Reshaping a minibinder against a DUF4258 protein

A phenylalanine on one of the target's strands offered its flat, greasy ring to the binder, with positively charged arginines close by. The target was a DUF4258 domain-containing protein from an Acidiferrobacteraceae bacterium, and the binder was a 70-residue miniprotein that met it with two helices. All structures and binding effects described here were computed, and none was measured.

The target sequence was: MNISRYSKCNKTMPDDNVIQLPSLSADEAEQYIKDIARTSRRVFFAPHAKQRMVERHVTRKEVIDCLGRFRFFEEPNWSLNHGNWQMTIESQSIDAFLRIGLSLGNKTQDEDGKANYILIITVIDL

The starting binder was: MSEEQREALRELKRLIEEHKPRMRPLFQEMIEEAEREGDEEKARNLREAYRGQYRFQQGFIARIDAALAQ

This is the structural model for those sequences.
């Protein structure tokens, strides 16, 4: 469950003065996604996403290509349950119009924060 | 802090604790797959991603607890 869904269900949620949530703009997220997708080694596919891709005949390459050119269907929001940003993008591939649910990890490393990752959570062929 | 805000924090903590165990098997499955593929860099990155997420969730729960204790 992500924070945006949680916020919709409960108007009495604590404000920023009590608990401060990490922020990530859509423009920042877009740049991170495109940068990470260039290497593909930091794009991970959850088992559910892999199953959907097999069922719908969507390739890893098609998903990676969509990460290079997309619009947001659901802009980034912080998922308290998962501790990462979650979002949904849409993009036209050669053979399909895809809606992709993904999370963008800004992991805490002891190093200079070099590694970010994308976790592909679900893929929907529209 | 109002009692309504306190209840919201308790509910939020409960939701985090309810979902936290589900992330472990997900990352374990992906890590095991990377290991079977011989991709040590991918497996390392996945372990780091899981560890960072776990630490963040623990830290967030601690902040909720501190706010409730004041």
């Amino acid at each position: 469950m992500n924070i945006s869904r949680y916020s919709k269900c409960n108007k009495t949620m604590p404000d920023d003065n009590v608990i401060q949530l990490p922020s990530l703009s859509a423009d920042e997220a877009e740049q991170y996604i495109k940068d990470i997708a260039r290497t593909s080694r930091r794009v991970f596919f959850a088992p559910h996403a892999k199953q959907r891709m097999v069922e719908r005949h969507v390739t890893r390459k098609e998903v990676i290509d969509c990460l290079g050119r997309f619009r947001f269907f659901e802009e980034p929001n912080w998922s308290l349950n998962h501790g990462n940003w979650q979002m949904t993008i849409e993009s036209q591939s050669i053979d399909a119009f895809l809606r992709i649910g993904l999370s963008l990890g800004n992991k805490t490393q002891d190093e200079d924060g070099k590694a970010n990752y994308i976790l592909i959570i679900t893929v929907i062929d529209l | 802090m109002s009692e309504e805000q306190r209840e919201a924090l308790r509910e939020l903590k409960r939701l985090i604790e309810e979902h936290k165990p589900r992330m472990r098997p997900l990352f374990q499955e992906m890590i095991e797959e990377a290991e079977r593929e011989g991709d040590e860099e991918k497996a390392r990155n996945l372990r780091e991603a899981y560890r960072g997420q776990y630490r963040f969730q623990q830290g967030f729960i601690a902040r909720i607890d501190a706010a409730l204790a004041q």

Each variant was made from the running best, initially the starting binder, and every swap was in the binder.

The first variant changed Glu11 to Val and Leu15 to Gln in the first helix, where both original residues rested against the target's Tyr6. Computed binding stayed about level, and the swaps were not kept. Val11 had no steady partner, and Gln15 only grazed the target's Leu80, suggesting that the Tyr6 contacts contributed little.

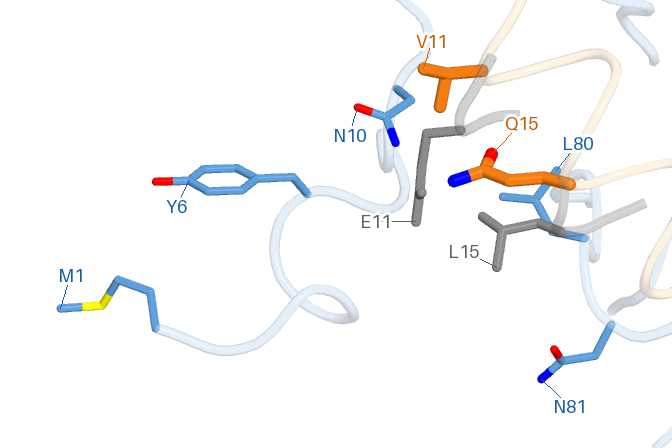
Leu15 to Gln and Glu11 to Val near the target's Tyr6 and Leu80, with old side chains in gray, new ones in orange and target residues in blue. Here and below, any dashes link polar atoms that lie close in one sampled model; the text follows the consensus of the predictions, so the two can differ.

Glu33 to Trp replaced a first-helix residue that formed a salt bridge with the target's Lys50. The swap was predicted to weaken binding. The binder could no longer be placed reliably, so its new contacts were unknown, but trading a charge partner for a bulky neutral ring was a plausible cause.

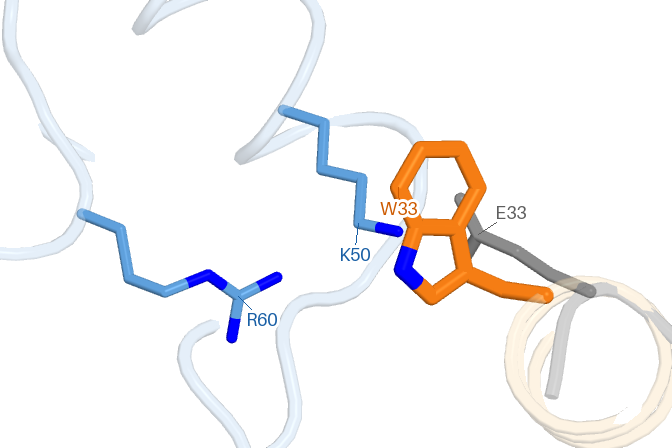
Glu33 to Trp, overlaid on the earlier pose beside the target's Lys50 and Arg60.

The next variant combined Leu26 to Phe in the first helix with Gln53 to Leu in the second. Leu26 lay against the target's Pro47, while Gln53 hydrogen-bonded to the backbone of the target's His82. Computed binding went down, and no dependable arrangement of the complex emerged. Leucine's side chain cannot hydrogen-bond and phenylalanine needs extra room, so either swap could have been responsible.

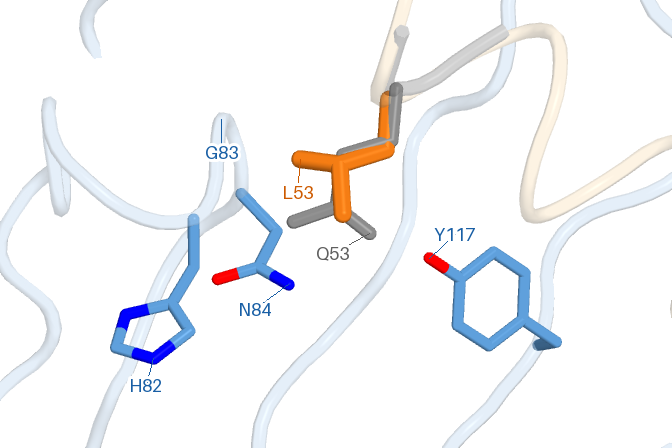
Gln53 to Leu, overlaid on the earlier pose near the target's His82, Gly83 and Tyr117.

Leu46 to Val shortened a second-helix side chain that touched the target's Phe44, the ring on the strand. This was predicted to weaken binding, and the binder's position became uncertain. Valine has less reach than leucine and is less comfortable in a helix, and either property may have mattered.

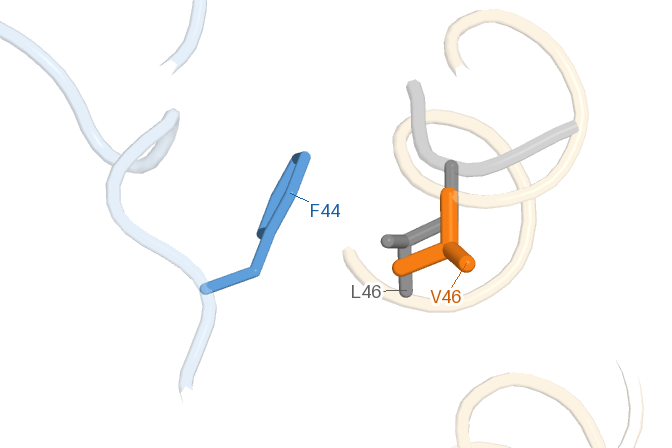
Leu46 to Val beside the target's Phe44.

In the first helix, Glu29 to Leu altered a residue that leaned on the target's Pro47. Computed binding fell. A greasy side chain can suit a proline ring, but with no trustworthy placement of this variant, the contacts could not explain the loss.

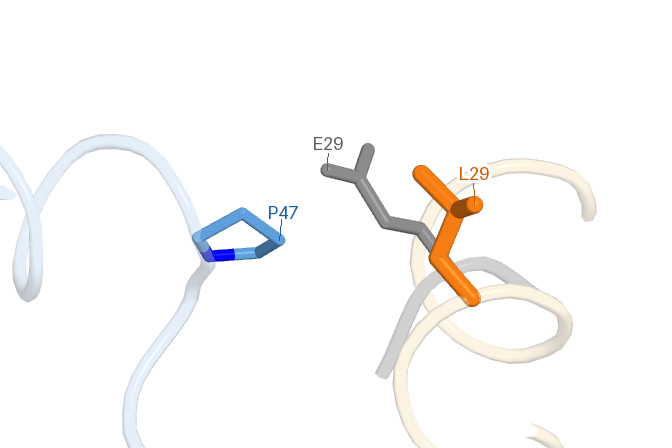
Glu29 to Leu beside the target's Pro47.

His19 to Asn and Lys42 to Tyr came together. His19, in the first helix, touched the target's Asn81, while Lys42, in the second, sat near the like charges of the target's Lys50 and Arg60. Computed binding went up sharply, and this variant became the running best.

Asn19 contacted the target's Asn81 and His82 and hydrogen-bonded to the His82 backbone. Tyr42 settled against the target's Phe44 and hydrogen-bonded to the backbone of Phe45. Elsewhere, the binder's Leu15, Asn45 and Glu48 gained contacts with the target's Leu80, Arg41 and Arg42, respectively. Replacing charge repulsion with ring packing and a hydrogen bond probably helped, although the two swaps' shares could not be separated.

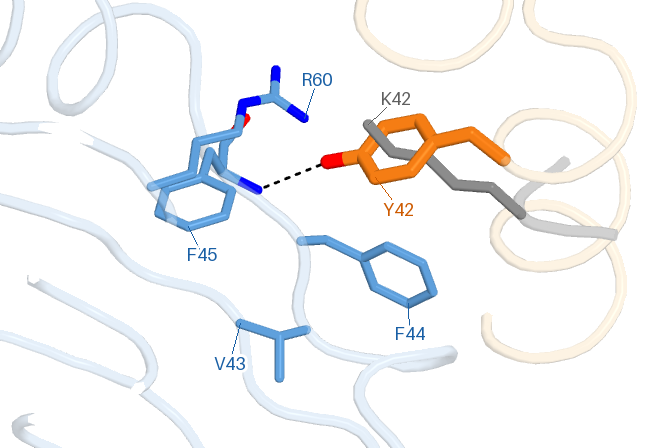
Lys42 to Tyr among the target's Phe44, Phe45 and Arg60.

Tyr42 to Phe then removed only the hydroxyl from the residue that touched the target's Phe44 and bonded to Phe45. The swap was predicted to weaken binding greatly. Phe42 still met the target's Phe44, along with Arg42 and Ala115, but the hydrogen bond vanished and the binder shifted, losing first-helix contacts with the target's Ile19, Leu80 and Pro47 while gaining others. The hydroxyl apparently helped hold the binder in register, which a ring alone could not do.

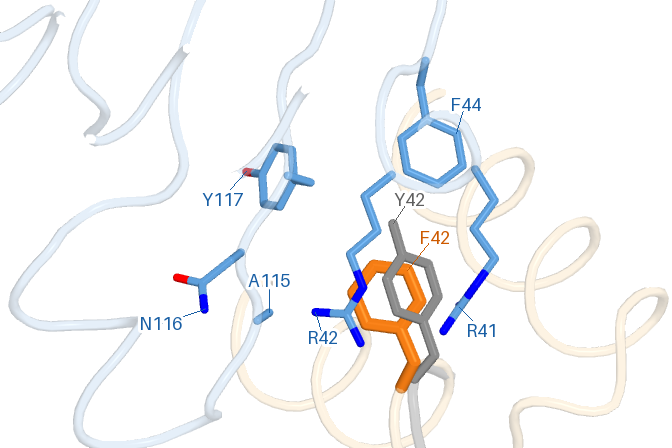
Tyr42 to Phe near the target's Arg42, Phe44 and Ala115, with the old binder overlaid on the new pose.

Another variant changed Tyr42 to Gln, Asn45 to Ser and Gln58 to Glu, all in the second helix. Tyr42 and Asn45 both touched the target's Phe44 and bonded to its backbone at Phe45 and Arg41, respectively, while Gln58 had no steady partner. Computed binding went down. Gln42 and Ser45 still reached Phe44, and Glu58 remained free, but both backbone bonds were gone, which likely contributed to the decline.

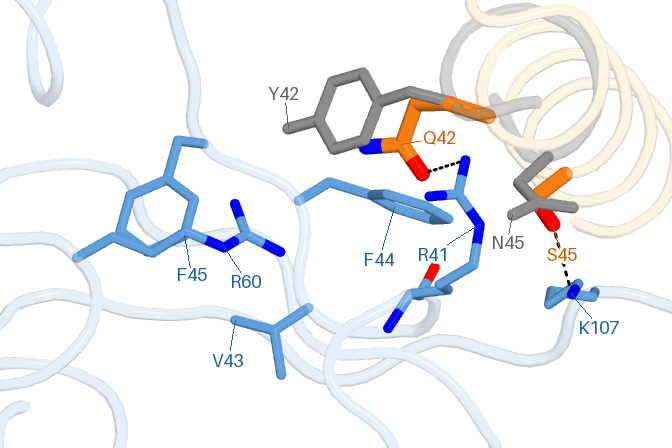
Asn45 to Ser and Tyr42 to Gln near the target's Arg41, Phe44 and Phe45.

Glu11 to Thr was paired with Ala49 to Trp. Glu11 only brushed the target's Tyr6, whereas Ala49, in the second helix, nestled against the target's Phe44 and Tyr117. Computed binding dropped steeply. Thr11 made no lasting contact, while Trp49 reached further, to the target's Gly105, Ile118 and Leu119. However, the binder's Tyr42 and Asn45 lost their bonds to the target backbone. The large ring may have wedged the surfaces apart, gaining contacts at the expense of more useful ones.

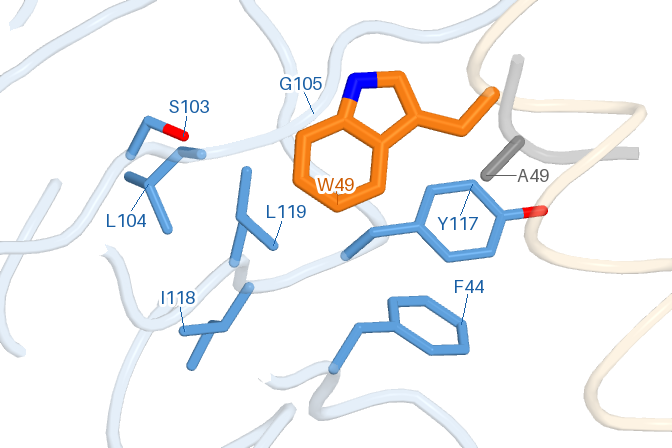
Ala49 to Trp among the target's Phe44, Gly105, Tyr117 and Leu119.

Pro21 to Ala changed a first-helix residue with no steady target contact. It was predicted to strengthen binding greatly and was carried into the running best. Ala21 also stayed clear of the target, but the binder's Leu12 gained packing against the target's Trp78, as did Asn45 against Arg41, while Asn19 lost touch with Asn81. The effect was probably indirect: proline interrupts a helix's backbone hydrogen bonds, and alanine may have let the helix present its side chains better.

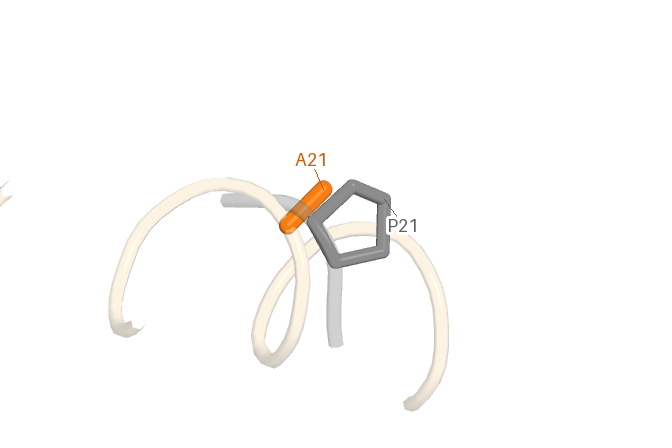
Pro21 to Ala, with no target residue near enough to be drawn.

Glu48 to Asp shortened the second-helix acid that formed a salt bridge with the target's Arg42. Computed binding hardly moved, so Glu48 stayed. Asp48 made only glancing contact with Arg42, which suggested that this salt bridge was dispensable, as water-exposed ones often are.

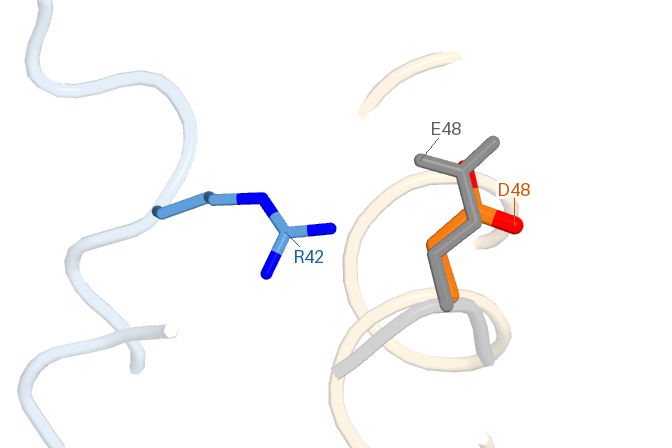
Glu48 to Asp beside the target's Arg42.

Tyr42 to Leu and Leu46 to Ala were then combined with Glu48 to Asp. The first two original residues shared the target's Phe44, with Tyr42 also bonding to Phe45, and Glu48 paired with the target's Arg42. Together the swaps were predicted to weaken binding. Leu42 and Ala46 still touched Phe44, but the backbone bond and salt bridge were lost. Since Asp48 alone had changed little, the likelier causes were the missing hydroxyl and the smaller side chains around the ring.

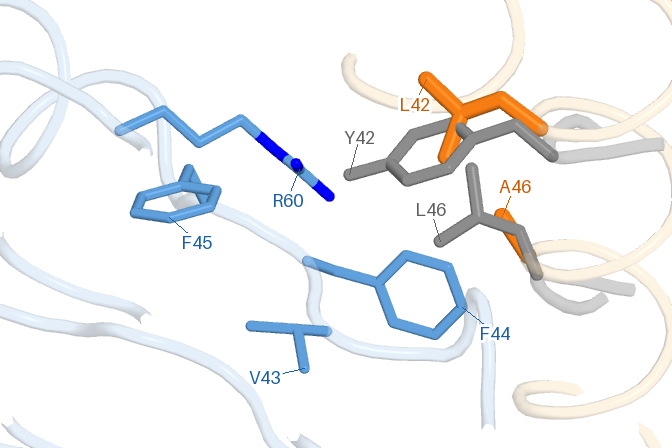
Tyr42 to Leu and Leu46 to Ala near the target's Phe44 and Phe45.

A first-helix variant changed Asn19 to Leu, Phe27 to Met and Met30 to Ala. The originals rested on the target's His82, Tyr117 and Leu119, respectively. Computed binding fell a long way, and the complex could not be modelled with confidence. A polar group, an aromatic ring and a long hydrophobic side chain had gone at once, so no single swap could be blamed.

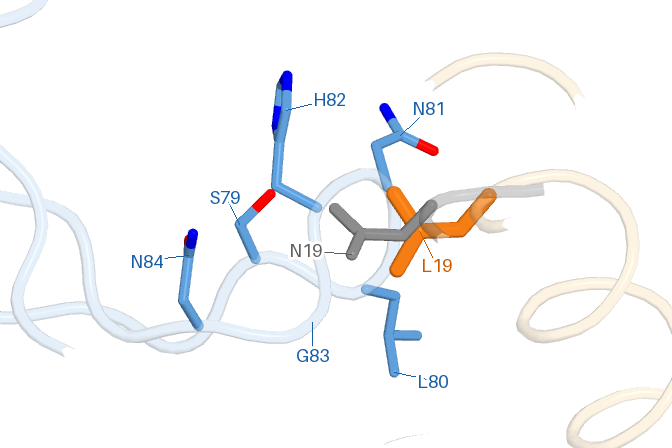
Asn19 to Leu by the target's Leu80, Asn81 and His82.

Glu33 to Asp, Asn45 to Glu and Ala49 to Val followed. On the target, Glu33 paired with Lys50, Asn45 held Arg41 and Phe44, and Ala49 met Phe44 and Tyr117. The result was a large drop in computed binding, with a shift in the binder's position. Asp33 scarcely reached Lys50, and Val49 kept both aromatic partners. Glu45 formed salt bridges with the target's Arg41 and Arg42 but lost its bond to the Arg41 backbone. The new charge pairs apparently could not offset some combination of that loss, the shorter acid and valine's bulk.

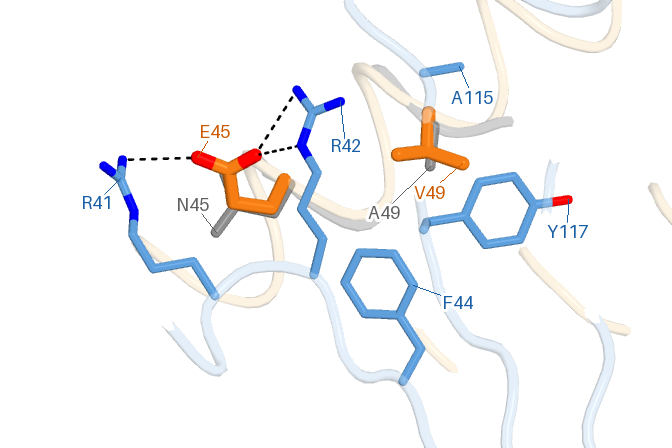
Ala49 to Val and Asn45 to Glu near the target's Arg41, Arg42, Phe44 and Tyr117.

Ile16 to Thr, Pro25 to Ala and Glu29 to Gln all lay in the first helix. Ile16 grazed the target's His82, Pro25 had no steady partner, and Glu29 leaned on the target's Pro47. Computed binding went up, making this the running best.

Thr16 and Ala25 made no stable contact, and Gln29 stayed on Pro47. The binder shifted, bringing its Met1 against the target's Val18 and its Gln5 against the target's Pro14 and Asp15, while giving up some packing on Trp78 and Ile19. Removing another helical proline may have helped, though that swap was not isolated. Unlike the earlier leucine, Gln29 preserved glutamate's shape and a polar tip.

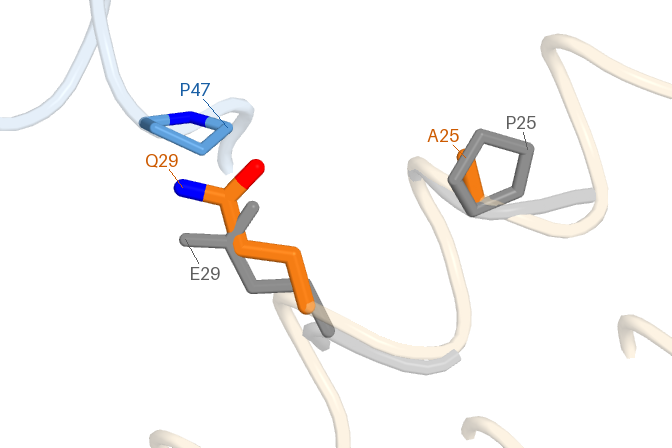
Glu29 to Gln and Pro25 to Ala near the target's Pro47.

Glu11 to Gln came with Arg22 to Lys, also in the first helix. Glu11 by now had no regular partner, and Arg22 hydrogen-bonded to the backbone of the target's Asn81. Predicted binding was essentially unchanged, and neither swap was kept. Gln11 skimmed the target's Lys11 and Thr12, and Lys22 only brushed Asn81, so this backbone bond seemed to matter little.

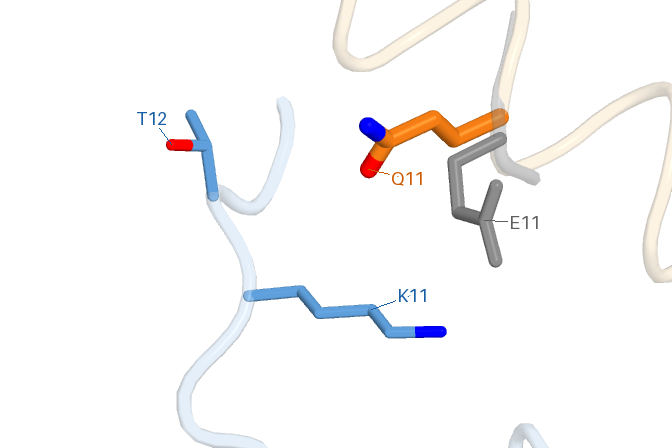
Glu11 to Gln near the target's Lys11 and Thr12.

Leu15 to Asn and Leu26 to Ile altered the first-helix leucines lying on the target's Leu80 and Pro47, respectively. The pair was predicted to weaken binding. Asn15 still met Leu80, but Ile26 hardly reached Pro47, and the binder's Ala49 lost a backbone hydrogen bond with the target's Asn116. Poorer hydrophobic packing at either position could have accounted for this.

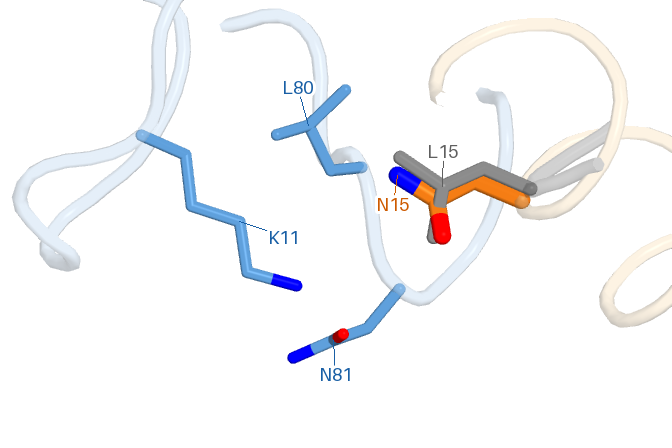
Leu15 to Asn near the target's Lys11, Leu80 and Asn81.

In the second helix, Glu41 to Pro accompanied Leu46 to Phe. Glu41 formed a salt bridge with the target's Arg41, and Leu46 touched the target's Phe44. Computed binding went down sharply. Phe46 kept that contact, but Pro41 had no steady partner, and the binder's Gln5, Gln29 and Glu37 lost contacts with the target's Pro14, Pro47 and Lys50. The missing charge, proline's backbone constraints and the larger ring were all possible causes.

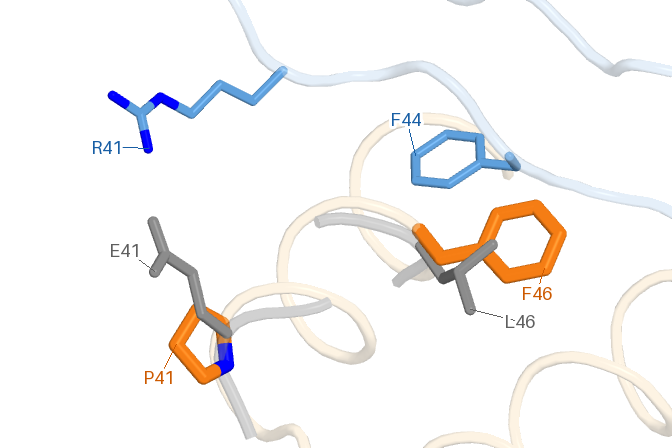
Leu46 to Phe and Glu41 to Pro beside the target's Arg41 and Phe44.

Ala8 to Arg and Leu15 to Asn in the first helix were joined by Glu41 to Arg in the second. On the target, Ala8 fitted against Thr12, Met13 and Pro14, Leu15 touched Leu80, and Glu41 paired with Arg41. Computed binding declined. Asn15 added a hydrogen bond to the Leu80 backbone, but Arg8 found no stable contact, the binder's Met1 and Gln5 lost contacts with the nearby target loop, and the new arginine at position 41 only grazed the target's Arg41. Crowding at position 8 and charge repulsion at position 41 were plausible reasons.

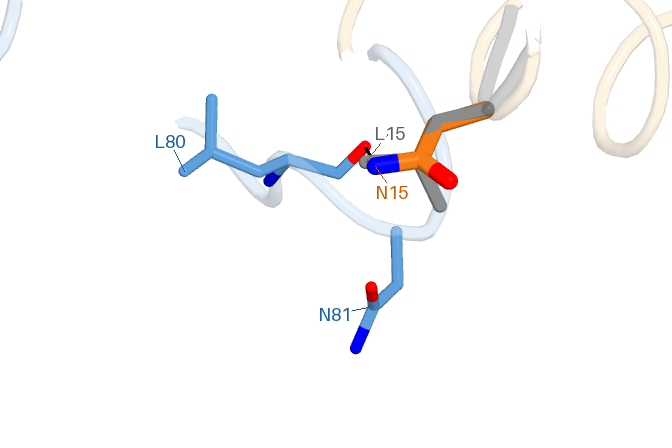
Leu15 to Asn near the target's Leu80 and Asn81, with the old binder overlaid on the new pose.

The best design overall carried Ile16 to Thr, His19 to Asn, Pro21 to Ala, Pro25 to Ala, Glu29 to Gln and Lys42 to Tyr. Its computed binding was far stronger than the starting binder's, and its interface was predicted with confidence.

Its sequence was: MSEEQREALRELKRLTEENKARMRALFQQMIEEAEREGDEEYARNLREAYRGQYRFQQGFIARIDAALAQ

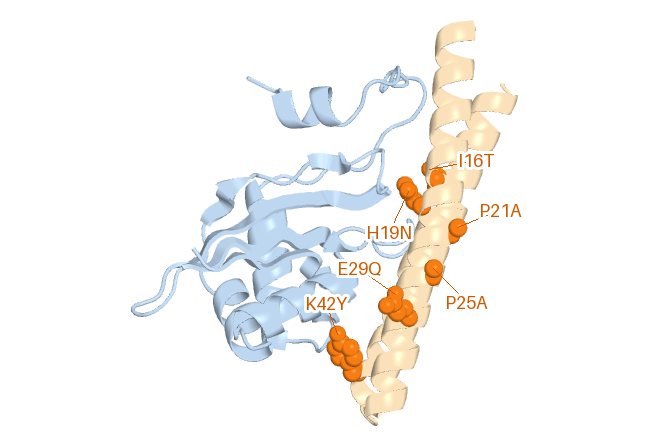
The whole final complex, with the target in pale blue, the binder in pale orange and the side chains that differ from the start as orange spheres.

Against this target, the predictions favored a second helix fitted closely around the target's Phe44 and hydrogen-bonded to the neighbouring backbone. The clearest preference was for tyrosine at binder position 42, supplying both a ring and a hydroxyl. Leucine was preferred at 46, and combined swaps pointed less directly to asparagine at 45 and a small alanine at 49. Glutamates at 33 and 41 suited the target's Lys50 and Arg41, whereas the salt bridge from position 48 appeared optional.

In the first helix, the predictions favored alanine over proline at 21, and possibly at 25. Mostly on the evidence of combined swaps, they also favored a small residue at 8, polar side chains at 19 and 29, and hydrophobic ones at 15, 26, 27 and 30, facing the target's Leu80, Pro47, Tyr117 and Leu119. The features to avoid were prolines within the helices, bulk at the snug alanine positions, positive charge facing the target's basic residues, and new contacts gained at the cost of the hydrogen bonds to the target's backbone at Arg41 and Phe45.